Target, a CdiI immunity protein domain-containing protein: MPVQKYKKYYTLMFDQNKELFDHFAKIHHGYQADPSAWSDQFHQVGQDIKDVMRDWERRLCSGTERGHYAQYSSKLAEKFWLEIKQEFPLIDEVGLIKKQLAHSRLLKK

Starting antibody Fv, numbered sequentially along each chain: VH: QVQLQQSGPGLVKPSGTLSLTCAVSGASISDGIPLSWVRQSPGRGLEWIGGISRFGFTYYSPSLKSRVTMSVDQPKNQFSLHLTSVTAADTAVYYCARRGVSDDYWGQGTLVTVSS VL: DIQLTQSPSSLSVSVGDRVTITCRASQAIEKLLAWYQQKPGKAPKLLLYAADDLESGVPSRFSGSGSGTDFTLTISSLQPEDFATYYCQHSTPKWFFGGGTKVEIK

A model of the two together, with the target as the first chain:
């Protein structure tokens, strides 16, 4: 069933990338409590994490993007990212640096 | 075949410590499935107490954070709840739970009464 | 932190009725919402996750909908075994429960 496929891929992604996800989980936890202290690691390691997540999303959707299966592919990807966001609710912040700090440093003369 | 079996005293004196243990059979508690404690006052709704994430981080309800600790005993395949300085307001049925991506397992519940 | 507001708090219905229960989140949570059923003296049981996915073994008369802040649990034709209290739940390491909806059979 397509529903079971996204859960299987989600679990396999963590299992096959355990050290990387364990590392990011620590960073994500720290970032939730103190964004300024963890920002550099969050955005740097987070980019590697998002690359892995996108690769597994592509694997999940492989073979379902044609003909009658196009809507299954969109639904699979949606559920896959929802499972991710239960563990990593701030994942969409990866790559977004707060303007306020950057603004105070960008006064060129 | 995963089962959660709760144990611990059902009566606790005011200002004492409520202590409960959840024994897991049919799966390892180190397999990455999140663990939680939930309580329900008589005739009331469900209240999350705290939990342990897939990656081993402990989270507590803000209202209980100062009085609650959770621990894991990996060799015994058990996890525990400790709530200090209890009052009558802590009288409730307490549940342990194990919920991951595709799993939902709950203990049988333990009524804990706080009374002199 | 997230607040989940369920309505109604209780309802009395007949076997065969269509039942609708709503849950409103204090901020957008996409589809990260679950529904639990609890019968007296029993632990809660997961019915739906991700707003609209049925848990294994749950009858097809249960369905869910919604995204963002407004969510609905529907029982298309109430059966005697559906007498229970229903809770919505949101989880991002921390858990948040709605206040519950008690469904009583007339």
């Amino acid at each position: 069933m397509p529903v079971q496929k996204y859960k299987k891929y989600y679990t396999l992604m963590f299992d096959q990338n355990k050290e990387l996800f364990d590392h990011f989980a620590k960073i994500h936890h720290g970032y939730q409590a103190d964004p300024s202290a963890w920002s550099d690691q969050f955005h740097q390691v987070g980019q590697d994490i998002k690359d892995v997540m996108r690769d597994w999303e592509r694997r999940l959707c492989s073979g379902t993007e044609r003909g009658h299966y196009a809507q299954y592919s969109s639904k699979l990807a949606e559920k896959f990212w929802l499972e991710i966001k239960q563990e990593f609710p701030l994942i969409d912040e990866v790559g977004l640096i707060k303007k306020q700090l950057a603004h105070s440093r960008l006064l060129k003369k | 075949q995963v089962q959660l079996q709760q144990s611990g005293p059902g009566l606790v004196k005011p200002s004492g410590t409520l202590s409960l243990t959840c024994a897991v059979s049919g799966a390892s508690i180190s397999d990455g499935i999140p663990l939680s404690w939930v309580r329900q006052s008589p005739g009331r709704g469900l209240e999350w107490i705290g939990g342990i994430s897939r990656f081993g981080f402990t989270y507590y309800s803000p209202s209980l954070k100062s009085r609650v600790t959770m621990s894991v005993d990996q060799p015994k395949n058990q996890f525990s709840l400790h709530l200090t300085s209890v009052t009558a307001a802590d009288t409730a049925v307490y549940y342990c739970a194990r919920r991951g991506v595709s799993d939902d397992y709950w203990g049988q519940g333990t009524l804990v009464t706080v009374s002199s | 932190d997230i607040q989940l507001t369920q309505s109604p708090s209780s309802l009395s219905v007949s076997v065969g009725d269509r039942v609708t229960i709503t849950c409103r989140a204090s901020q957008a949570i996409e589809k990260l919402l679950a529904w639990y059923q609890q019968k007296p003296g029993k632990a809660p049981k997961l019915l739906l996750y991700a707003a609209d996915d049925l848990e294994s073994g749950v009858p097809s008369r249960f369905s869910g909908s919604g995204s963002g802040t407004d969510f609905t649990l529907t029982i298309s034709s109430l059966q005697p075994e559906d007498f229970a209290t229903y809770y919505c739940q949101h989880s991002t390491p921390k858990w948040f429960f709605g206040g519950g909806t008690k469904v009583e059979i007339k």

The site was a mostly helical surface. VH faced an aromatic patch around target F14 and the helix bearing A25, K26 and H29, while VL faced target K7 and the charged stretch from E78 to P89. All structures and binding effects here are computed estimates, and experiments would be needed to confirm them.

## Mutant 1

VL L32→F / VL Y49→L ranked lower than the starting baseline. L32 in CDR-L1 had rested against target L82 and K85, and framework Y49 had hydrogen-bonded to target K7. Phenylalanine may have been too bulky, and leucine cannot form that bond, but no reliable pose emerged to show which mattered.

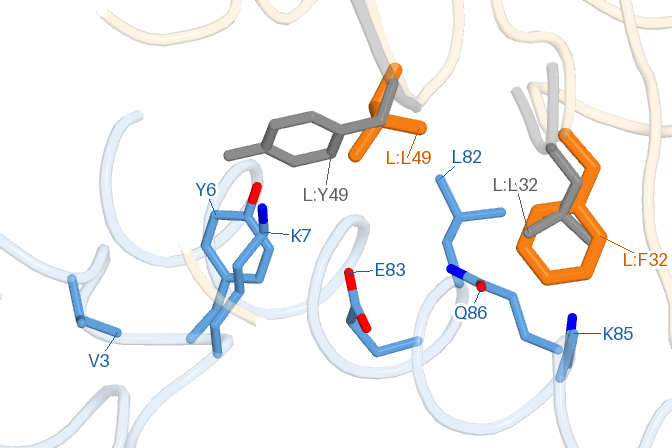
VL L32→F / VL Y49→L near target K7, L82 and K85, with old side chains gray, new ones orange and target residues blue. In every panel, a dashed line is a polar contact in that particular model; the text counts only contacts that most of the models share.

## Mutant 2

VH Y59→G / VL E30→L was computed to be strongly unfavorable. Y59 in CDR-H2 had packed against and hydrogen-bonded to target H29, while E30 in CDR-L1 had paired with target K85. Removing both ring and charge may explain why the complex could not be modelled convincingly.

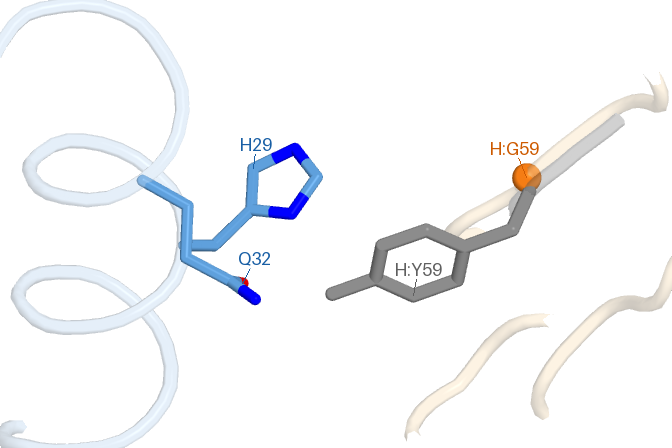
VH Y59→G beside target H29 and Q32.

## Mutant 3

VH F55→P / VL A50→R was predicted to diminish binding sharply. F55 in CDR-H2 had covered target F14, F21, A25, E87 and F88, and the backbone of A50 in CDR-L2 had bonded to target K79. The pose was uncertain, but proline offers less surface and arginine could repel that lysine.

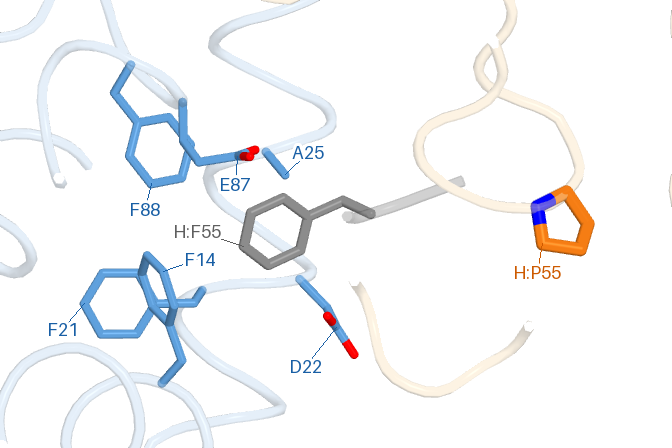
VH F55→P among target F14, F21, A25 and F88.

## Mutant 4

VH F57→G / VL S91→D ranked far lower, without a dependable pose. Glycine removed a CDR-H2 ring that had lain across target A25, K26 and H29. S91 in CDR-L3 had only grazed target Q86, though adding charge there may also have hurt.

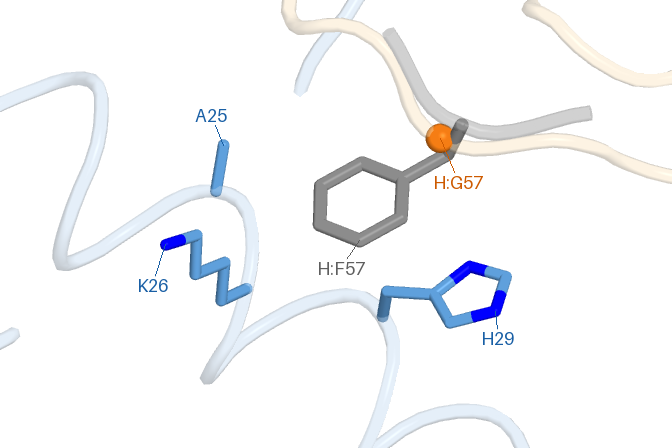
VH F57→G facing target A25, K26 and H29.

## Mutant 5

VH F57→Q / VL K31→D also fell far below the baseline and left the pose unresolved. Polar glutamine was probably a poor substitute for the ring. In CDR-L1, aspartate reversed a charge that had paired with target E78, although that charge had also sat near target K79.

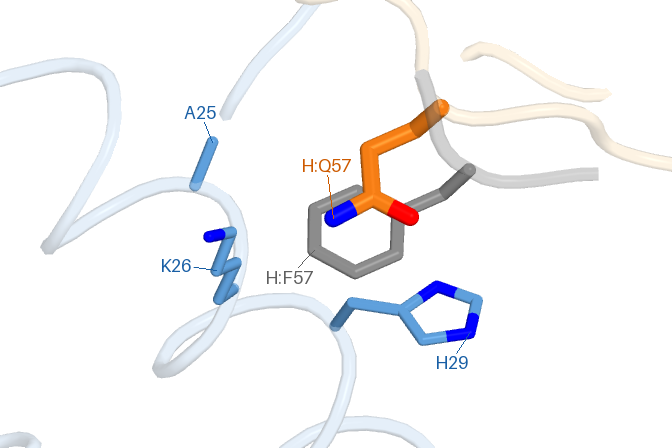
VH F57→Q facing target A25, K26 and H29.

## Mutant 6

VH F55→L / VL T92→I was computed to be very unfavorable. Leucine kept hydrophobicity but lacked the broad ring that had filled the target F14 patch, and isoleucine enlarged a CDR-L3 residue touching target P89. With no trustworthy pose, either could have been responsible.

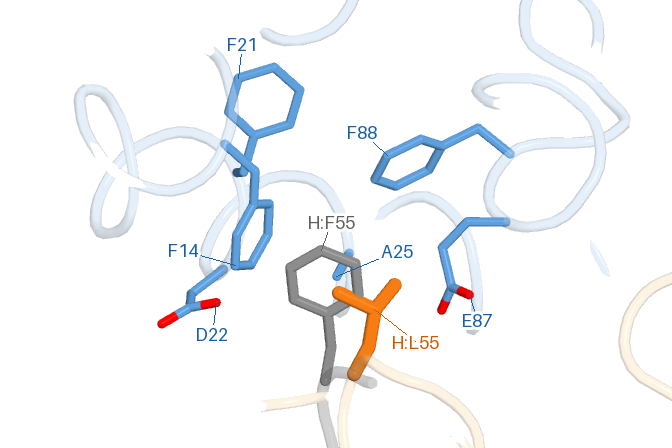
VH F55→L among target F14, F21, A25 and F88.

## Mutant 7

VH V101→T / VL K31→T ranked lower. V101 in CDR-H3 had packed against target E83, and K31 had paired with target E78. Added polarity at the first or lost charge at the second may have cost binding, though the placement was too uncertain to tell.

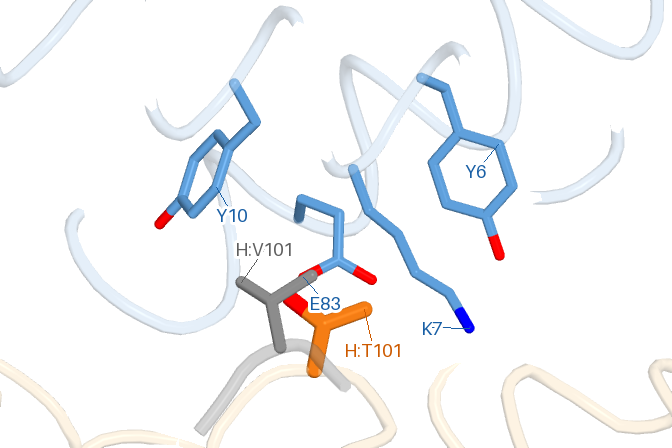
VH V101→T near target Y6, K7, Y10 and E83.

## Mutant 8

VH I33→R / VH R54→W was predicted to boost binding and became the baseline. I33 in CDR-H1 had lacked a steady contact, whereas arginine formed a salt bridge with target E83, bonded to T11 and packed on Y10. In CDR-H2, R54 had touched only target F14; tryptophan added A25, E87, F88 and a hydrogen bond to D22.

The pose shifted, moving VH F55 off the aromatic patch toward target K26 and H29. Charge pairing and broader packing plausibly both helped.

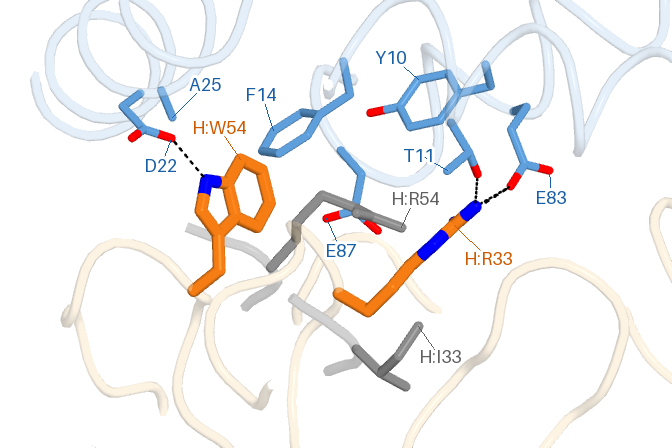
VH I33→R / VH R54→W near target Y10, F14, D22 and E83.

## Mutant 9

VL D52→K alone was computed to be unfavorable. This CDR-L2 aspartate had formed a salt bridge with target K79. No firm pose was obtained, but turning attraction into repulsion is the likely explanation.

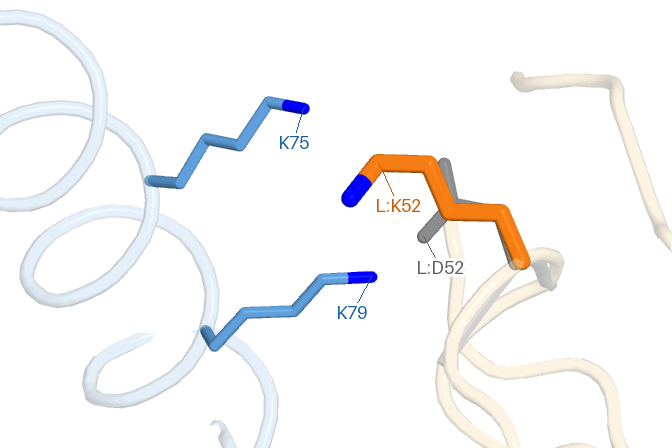
VL D52→K beside target K75 and K79.

## Mutant 10

VH G32→F / VH V101→L ranked higher, and both replacements were carried forward. G32 in CDR-H1 had merely brushed target F14; phenylalanine packed against Y10, F14, F21, E87 and F88. Valine had by then been touching target K7 and T11, while leucine reached Y10 and F14.

The pose shifted again, and VH W54 lost its contacts with target F14 and D22. Fuller burial of the aromatic patch probably outweighed that loss, though neither replacement was tested alone.

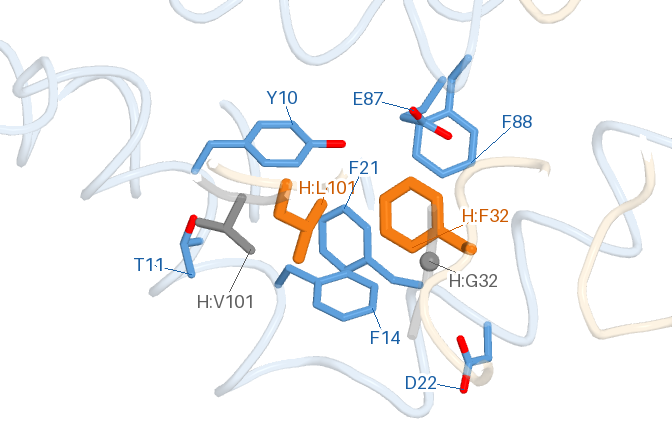
VH G32→F / VH V101→L near target Y10, F14, F21 and F88.

## Mutant 11

For VH F32→Y / VL K31→D, predicted binding dropped steeply. Tyrosine kept only target F14 among the earlier partners, suggesting that its hydroxyl fitted the patch poorly. K31 had been making only glancing contacts, but aspartate put negative charge near target E78, a second possible penalty.

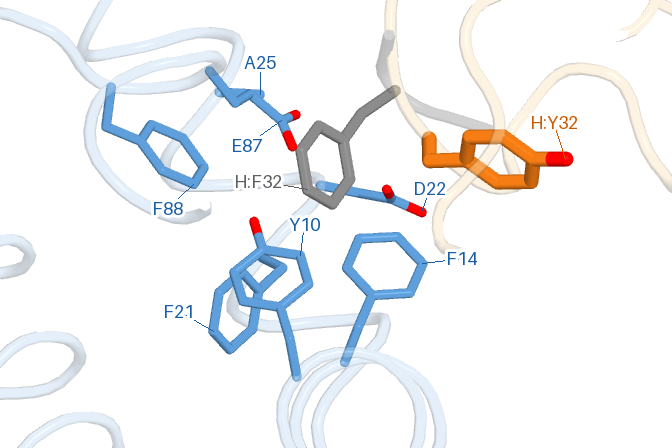
VH F32→Y among target Y10, F14, F21 and F88.

## Mutant 12

VH R33→E / VH Y59→H ranked far lower and gave no credible pose. R33 had been bridging target E83 and E87, which would be expected to repel glutamate. Histidine may also have disturbed the packing and hydrogen bond with target H29.

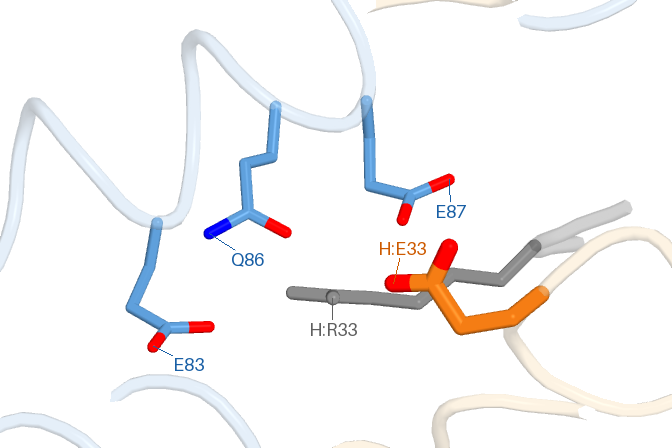
VH R33→E near target E83, Q86 and E87.

## Mutant 13

VH Y59→M / VL D53→S left the ranking essentially unchanged and was not kept. Methionine still packed on target H29, without the hydrogen bond. In CDR-L2, serine traded a salt bridge with target K79 for a hydrogen bond and gave up Q4 and Y6. Both positions seemed tolerant, although new VH L101 contacts may have compensated.

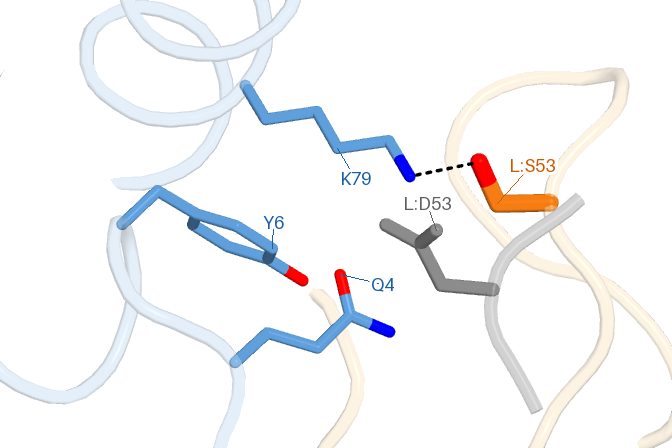
VL D53→S near target Q4, Y6 and K79.

## Mutant 14

VL A50→S was computed to be about neutral, so the baseline stood. Serine packed against target K79 as alanine had and added a backbone hydrogen bond, while VL S91 gained a bond to target Q86. These extra bonds brought no clear benefit.

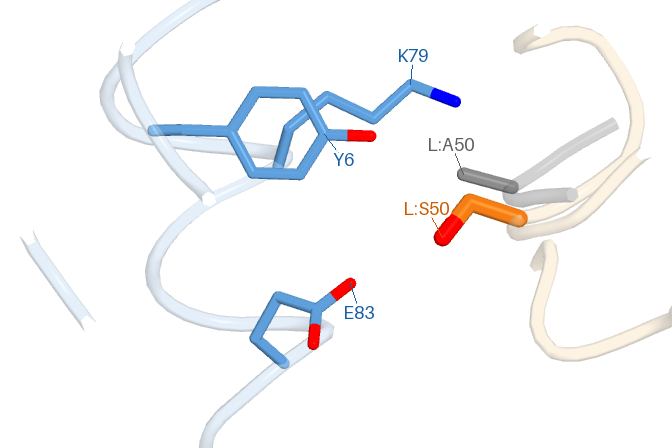
VL A50→S near target Y6, K79 and E83.

## Mutant 15

VL P93→N was computed to be favorable and joined the baseline. This CDR-L3 proline had scarcely touched target Q86 and P89, whereas asparagine hydrogen-bonded to target Q32. VL S91 also bonded to Q86, and VL L32 packed on K85, while some VH packing was lost. The new amide bond, perhaps with a freer backbone, likely explains the gain.

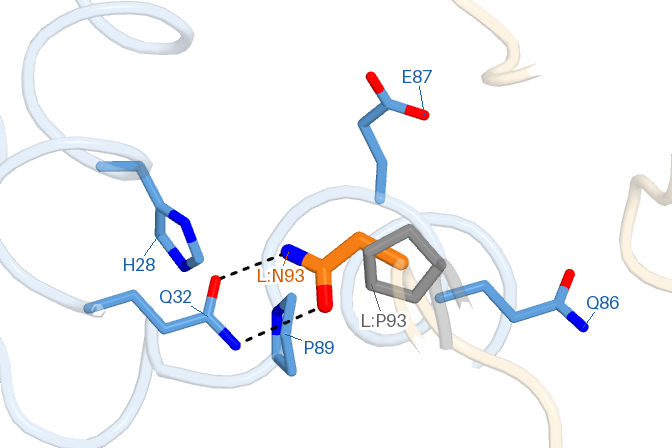
VL P93→N near target Q32, Q86 and P89.

## Mutant 16

VH Y59→F / VL E30→K was predicted to diminish binding. Phenylalanine kept the packing on target H29 but lost the hydrogen bond. Lysine touched target L82 but replaced the salt bridge to K85 with like charges. Since mutant 13 had tolerated losing the same hydrogen bond, charge reversal was the likelier cause.

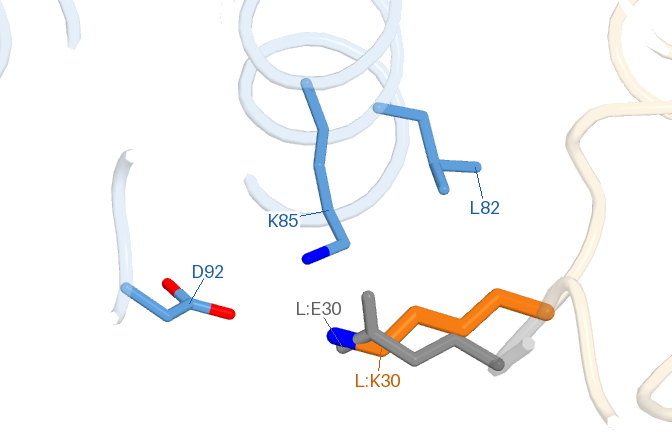
VL E30→K near target L82 and K85.

## The final design

Mutant 15 was the best overall, ranking far above the start with a confidently predicted interface. It carried VH G32→F / VH I33→R / VH R54→W / VH V101→L / VL P93→N.

Final sequence: VH: QVQLQQSGPGLVKPSGTLSLTCAVSGASISDFRPLSWVRQSPGRGLEWIGGISWFGFTYYSPSLKSRVTMSVDQPKNQFSLHLTSVTAADTAVYYCARRGLSDDYWGQGTLVTVSS VL: DIQLTQSPSSLSVSVGDRVTITCRASQAIEKLLAWYQQKPGKAPKLLLYAADDLESGVPSRFSGSGSGTDFTLTISSLQPEDFATYYCQHSTNKWFFGGGTKVEIK

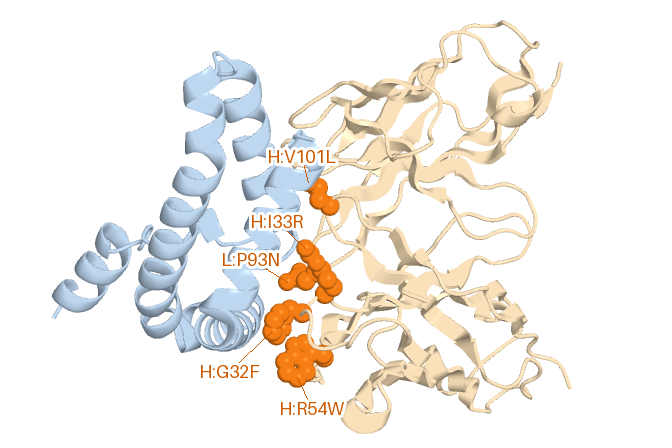
The final complex, with the target pale blue, the binder pale orange and side chains differing from the start as orange spheres.

## What this target wants

The predictions favor hydrophobic cover along the target helices: phenylalanine at VH 32 against F14, rings at VH 55 and 57 along K26, and leucines at VH 101 and VL 32 near L82. VH 59 seemed to need packing on target H29 more than a hydrogen bond. VH W54 ended without a clear contact, leaving its final role uncertain.

They also favor complementary charge: arginine at VH 33 for target E83 and E87, an acid at VL 30 for K85, and acidic CDR-L2 residues near K79, although VL 53 accepted serine. VH D103 paired with target K7 in the final model. Neutral polar residues at VL 91 and 93 suited target Q86 and Q32.

The predictions argue against reversing charges at VH 33, VL 30 or VL 52, placing aspartate at VL 31, adding a hydroxyl to VH F32, or removing the rings at VH 55 and 57. Of these, only the VL 52 reversal was tested alone, so the others remain inferences from paired replacements.